Engineer: The target is kinesin light chain from Rotaria: MLHERHPNQATTCSDIGDVHRLMGDYKKAIAFHQKALNIQENIESNPLECATTYTNLGETYREMKDYSTALTYLKKGLQIRENKLPKNHPDLAVMYHALAKLYLATHEYSMVMKNIQQAVEIAQEKLPSNHPHFSAYKETFEEIRKKL

The starting minibinder is: MKLEAVKEAFAELANLFKKYIGEEKLTKGMPIILARHFLYYLNKGILTKEEAKEFHKLIKKGYRELFEKLGDKKAAKEFEKIFDKEFEKILKSV

This is the structural model for those sequences.
């Protein structure tokens, strides 16, 4: 019982979940991310830790093509980060990019443009031009341009 | 013992890596995941910078040995390059 509520255990579960997601084992990825979330909620950890877990769940469900569940989790993560972080924080750009990828998968192209433009604006202000996140945002931006 | 829990967490990740050894996505992704794990420990004060540097060396050696058993020196170099880069970024950020 105490071990399931320890902060280290939640982070380890989250990382194990990410390995399983990378390897396409989405069932295990969800199980480990949900375990991390349960630990975080039971110990009332920093809301930003929960936001990270919500983002991981959202990304996992998007890769599974469960887009409605993905949207629910990504919006929960975004809400927490918007409440806790400055408007131009790089972690918000991560959220906007995650949402852009989701809306791209659901062909909601106006929402893709809205979200990716926000991610790029933050990256241009806060990140060096060679940052891996900036490259990822540009790639998503070019992908939507091809669809329009 | 705090350091034993840290060792157990990294060992669990290493065992999972062994199950998927040879997968390109994991070769590139695991060092990023490991670095994020270090950032958590440093921010929470679970590890000092000096302890994190010692674990970084030990973990790197362990993964090198896994790649050597496969004979995949190219993957080992890629893993270590990413791991060193991300770890140094984290040390500077704290």

Analyst: Every structure and binding outcome here comes from prediction, not measurement.

Engineer: The first trial is Tyr20Val + Leu26Phe. Both original residues rest against target Val19 and Met23. What happens?

Analyst: Computed binding goes down sharply, so the starting design remains the parent. No reliable pose emerges. Valine may be too short for this hydrophobic patch, or phenylalanine too bulky, but their effects can't be separated.

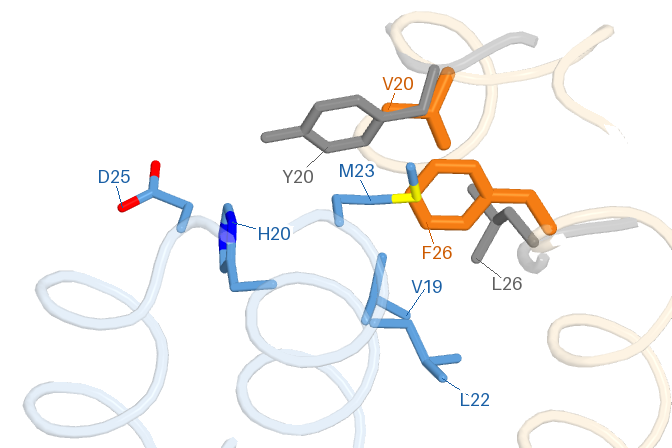
Tyr20Val + Leu26Phe is laid onto the parent's pose near target Val19 and Met23, with old side chains gray, new ones orange and target residues blue. Here and below, any dashes link polar atoms that lie close in one sampled model; the text counts only contacts that most of the models share.

Engineer: What about Leu26Gln + Arg36Glu? Binder Leu26 covers that patch, and Arg36 forms salt bridges with target Asp15 and Asp18.

Analyst: Predicted affinity is far lower, and the binder's placement is uncertain. Glutamate probably repels the two aspartates, while polar glutamine may suit the patch poorly.

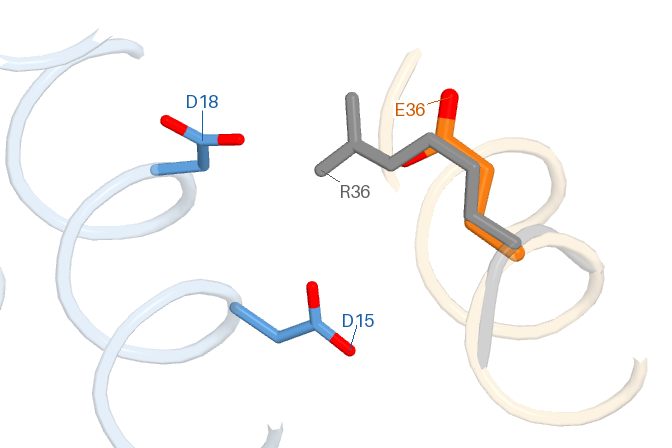
Arg36Glu is overlaid on the parent's pose beside target Asp15 and Asp18.

Engineer: And Lys19Arg + Tyr20Ile, in the binder's first helix? Lys19 has no stable partner, while Tyr20 touches target Val19 and Met23.

Analyst: The pair is predicted to diminish binding greatly, leaving no dependable pose. Isoleucine, like valine, may be a poor substitute for an aromatic ring, though neither is tested alone.

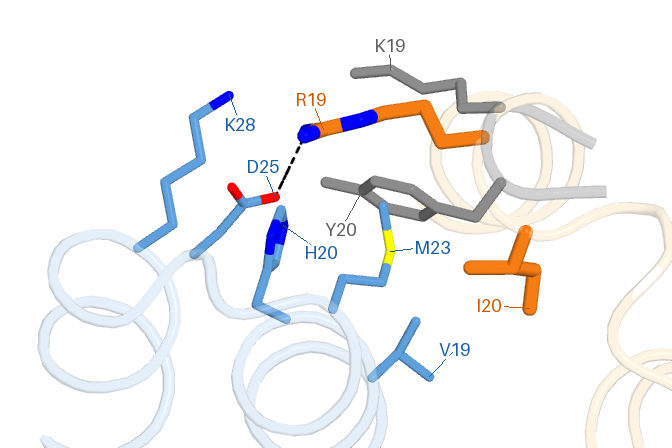
Lys19Arg + Tyr20Ile is shown with target Val19, His20, Met23 and Lys28.

Engineer: Glu12Leu replaces a first-helix glutamate lying against target Ile16. How does it fare?

Analyst: Computed binding goes up, and this becomes the parent. Leu12 only grazes target Thr12, and binder Tyr20 loses touch with target Val19, so the contacts don't explain the gain. Removing a charge from beside a hydrophobic side chain may help.

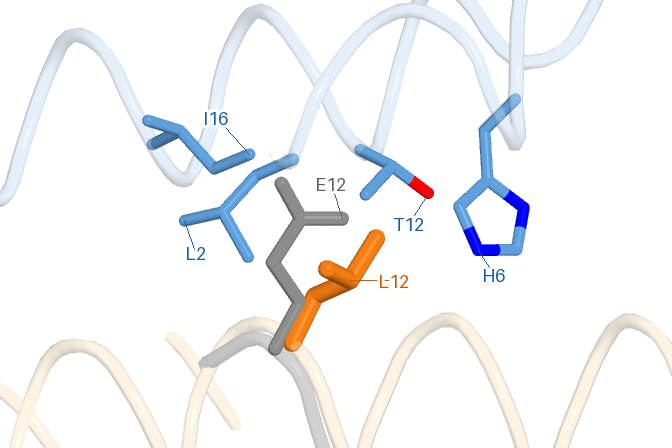
Glu12Leu appears with target Thr12 and Ile16.

Engineer: What about Ala5Glu + Ala9Gly? In the same helix, Ala5 makes no lasting contact and Ala9 sits against target Thr12.

Analyst: Predicted affinity is higher, and both edits carry forward. Glu5 lies against target Gln9 and makes a backbone hydrogen bond to it, while Gly9 brushes target Gln9 and Thr12. Binder Leu16 also picks up contact with target His20. The helix may settle more favorably, but neither edit can take the credit alone.

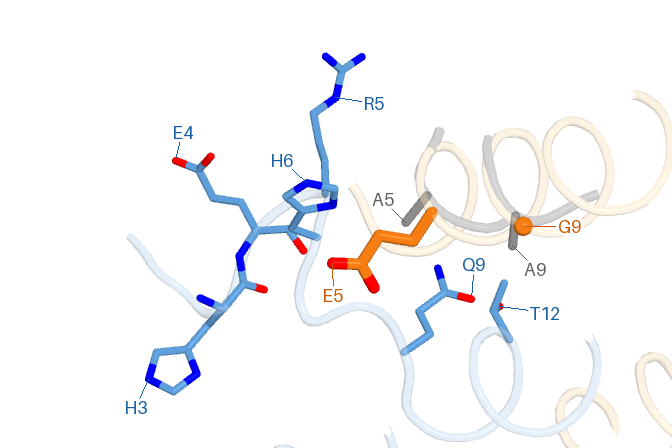
Ala5Glu + Ala9Gly is drawn with target Arg5, Gln9 and Thr12.

Engineer: Leu13Glu changes a first-helix leucine nestled against target Asp15 and Ile16. What follows?

Analyst: A steep drop in computed binding, so leucine stays. The variant has no convincing pose, probably because it trades hydrophobic packing for a negative charge beside an aspartate.

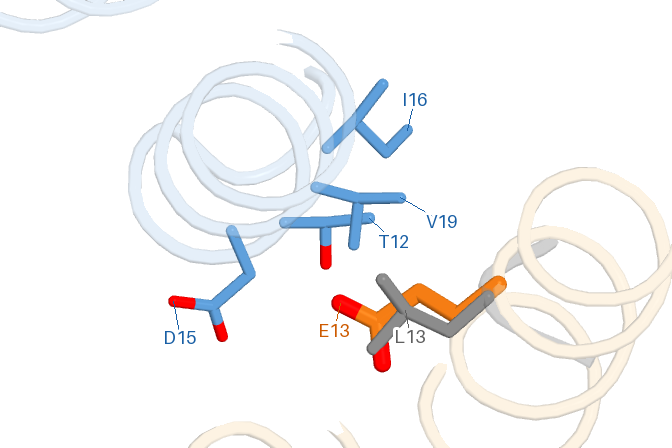
Leu13Glu is superimposed on the parent's pose near target Asp15 and Ile16.

Engineer: And Lys7Arg + His37Arg? Binder Lys7 has no regular partner. His37, in the second helix, touches target Thr11 and Thr12 and hydrogen-bonds to Asp15.

Analyst: Predicted affinity is much lower, and the pair is dropped. Arg7 stays unengaged. Arg37 reaches target Pro7, hydrogen-bonds to Thr12 and forms a salt bridge with Asp15, but the binder shifts position. The longer side chain may not fit the original arrangement.

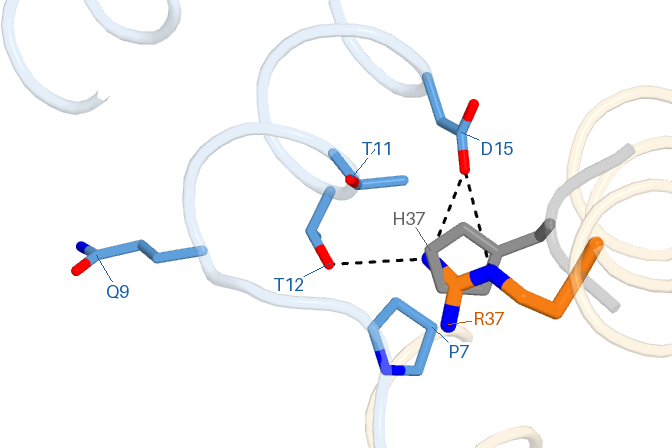
His37Arg is shown among target Pro7, Thr11, Thr12 and Asp15.

Engineer: How about Lys25Phe + Lys44His? On the second helix, Lys25 skims target Leu22 and Lys44 forms a salt bridge with target Glu49.

Analyst: Computed binding goes far down, and the parent stands. With no trustworthy pose, the cause is unclear. Histidine, shorter and mostly neutral, would probably give up the salt bridge, though phenylalanine could also contribute.

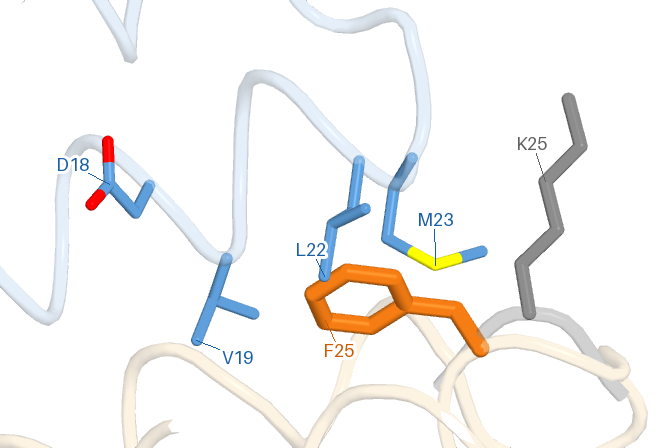
Lys25Phe is placed on the parent's pose near target Leu22 and Met23.

Engineer: What does His37Gln do? It replaces the ring that meets target Thr11, Thr12 and Asp15.

Analyst: It is predicted to diminish binding severely, so histidine stays. No clear pose is found. Glutamine can also hydrogen-bond, which suggests that the ring's shape and packing matter as well as its polarity.

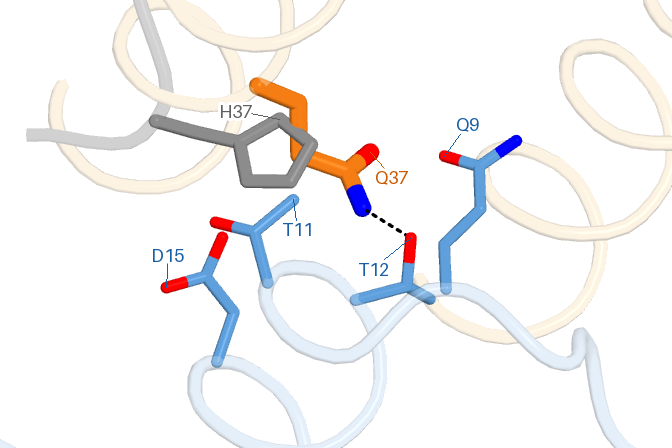
His37Gln appears beside target Thr11, Thr12 and Asp15.

Engineer: Glu4Arg reverses a charge early in the first helix, where the glutamate has no consistent target contact. What happens?

Analyst: Predicted affinity is essentially unchanged, and the parent is kept. Arginine finds no steady partner either, which is probably why the charge matters little.

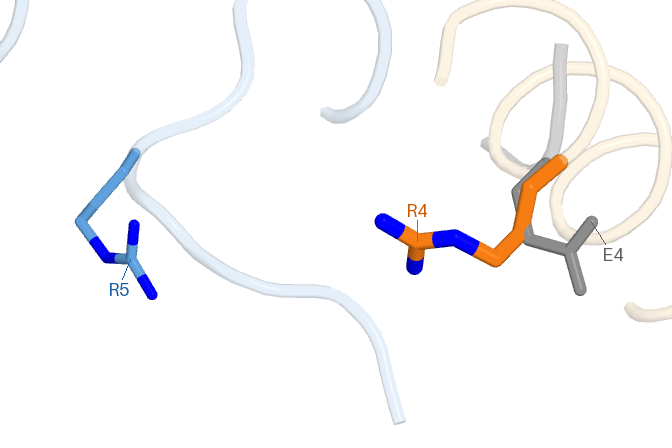
Glu4Arg is drawn with target Arg5.

Engineer: And Tyr20Phe? In this parent, the tyrosine leans on target Met23.

Analyst: Computed binding holds about level, so tyrosine remains. Phenylalanine keeps that contact, suggesting that the ring is enough here without the hydroxyl. That also fits the losses in the variants with valine or isoleucine at this position.

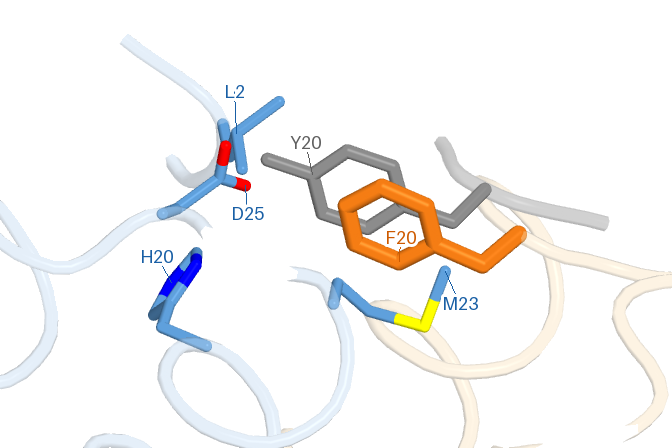
Tyr20Phe is shown with target His20 and Met23.

Engineer: What about Leu16Ala + Lys19Glu? Binder Leu16 touches target Ile16, Val19 and His20, and binder Lys19 sits near the like charge of target Lys28.

Analyst: Together they are predicted to boost binding, giving a new parent. Glu19 forms a salt bridge with target Lys28, while Ala16 retains only target Val19. Binder Tyr20 regains target Val19 and hydrogen-bonds to target His20. Binder Leu12 settles onto target Thr12, though binder Leu26 loses target Val19. Turning repulsion into attraction plausibly helps, and alanine may let its neighbors move closer, but neither edit is isolated.

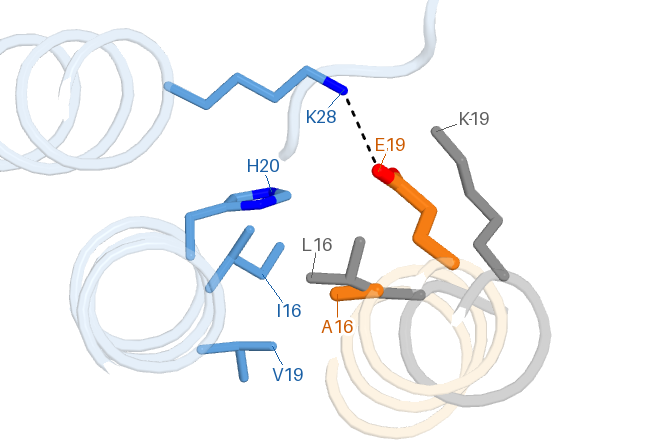
Leu16Ala + Lys19Glu appears with target Ile16, Val19, His20 and Lys28.

Engineer: What does His37Arg do alone? The histidine still contacts target Thr11 and Thr12 and hydrogen-bonds to Asp15.

Analyst: Predicted affinity is lower, and the edit is set aside. Arg37 touches and hydrogen-bonds to target Thr12 and pairs with Asp15, but leaves Thr11. Binder Leu12 trades target Pro7 for Leu2. Binder Glu8 loses its salt bridge to target Arg5, and binder Tyr41 its hydrogen bond to target Gln9. Accommodating arginine seems to cost more elsewhere than it gains locally.

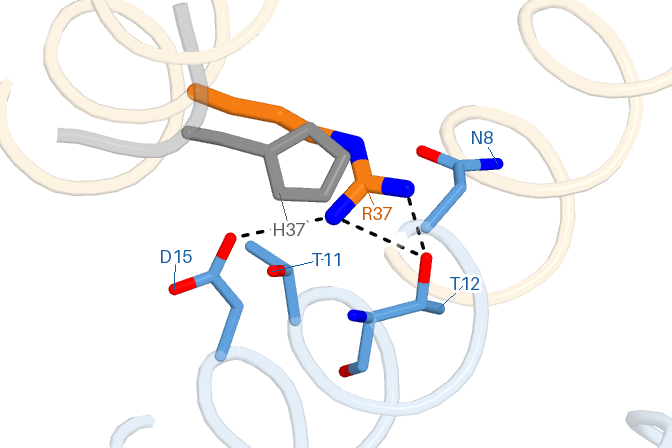
His37Arg is drawn beside target Asn8, Thr11, Thr12 and Asp15.

Engineer: And Glu8Asp + Glu23Pro? Binder Glu8 lies along target Arg5 in that salt bridge, and Glu23, in the binder's loop, touches target Met23.

Analyst: Computed binding goes down a long way, so both glutamates stay. Neither replacement holds a target contact. Binder Glu5 and Tyr40 gain target Asn8, and binder Phe17 replaces Met30 against target Val19, while binder Tyr41 loses its bond to target Gln9. Aspartate may be too short to reach the arginine, and proline may distort the loop.

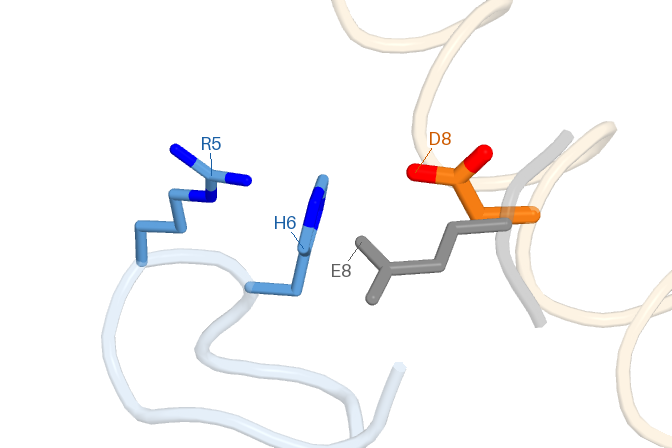
Glu8Asp is shown with target Arg5 and His6.

Engineer: How does Ile33Leu + Arg36Gly fare? On the second helix, Ile33 rests on target Asp15, Asp18 and Val19, and Arg36 bridges both aspartates.

Analyst: Predicted affinity is lower, leaving the parent in place. Leu33 keeps target Asp18 and Val19 but loses Asp15, and Gly36 has no lasting contact. The missing salt bridges are a likely cause, although glycine may also loosen the helix and leucine may fit less well.

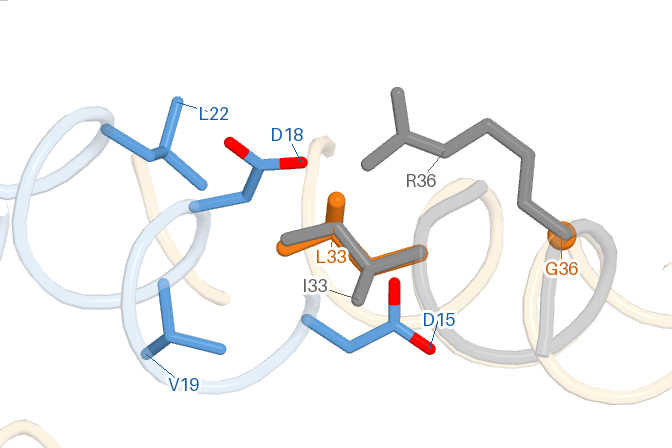
Ile33Leu + Arg36Gly appears with target Asp15, Asp18 and Val19.

Engineer: Which design is best overall?

Analyst: The one carrying Ala5Glu + Ala9Gly + Glu12Leu + Leu16Ala + Lys19Glu, with a confidently modelled interface and far higher predicted affinity than the start: MKLEEVKEGFALLANAFKEYIGEEKLTKGMPIILARHFLYYLNKGILTKEEAKEFHKLIKKGYRELFEKLGDKKAAKEFEKIFDKEFEKILKSV

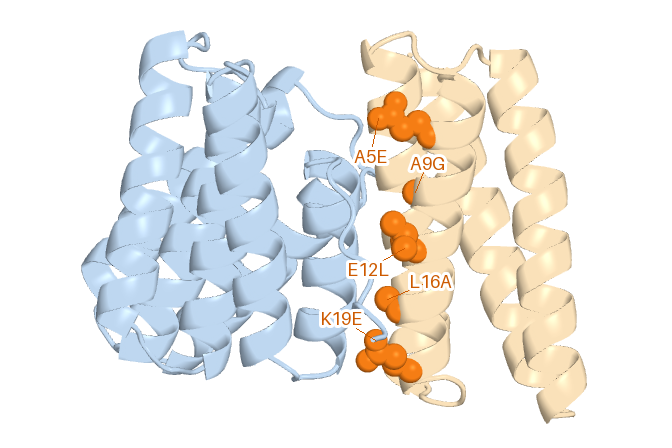
The final complex shows the target in pale blue and the binder in pale orange, with side chains that differ from the start as orange spheres.

Engineer: What does this target want from a binder?

Analyst: The predictions favor two helices that cover target Ile16, Val19 and Met23 with hydrophobic side chains, here binder Leu13, Ala16, Tyr20, Leu26, Met30 and Ile33. On the binder, they prefer leucine to glutamate at 12, histidine to glutamine or arginine at 37, and apparently an aromatic ring at 20. Small residues at 9 and 16 do well alongside glutamates at 5 and 19, respectively.

Around that core, they favor complementary charges: binder Arg36 with target Asp15 and Asp18, binder Lys44 with target Glu49, binder Glu8 with target Arg5, and binder Glu19 with target Lys28. The evidence for each comes from paired edits, so their individual worth is uncertain.

They argue against placing acids beside the target's aspartates, shortening the salt-bridging side chains, or accepting a new contact that disrupts several existing ones.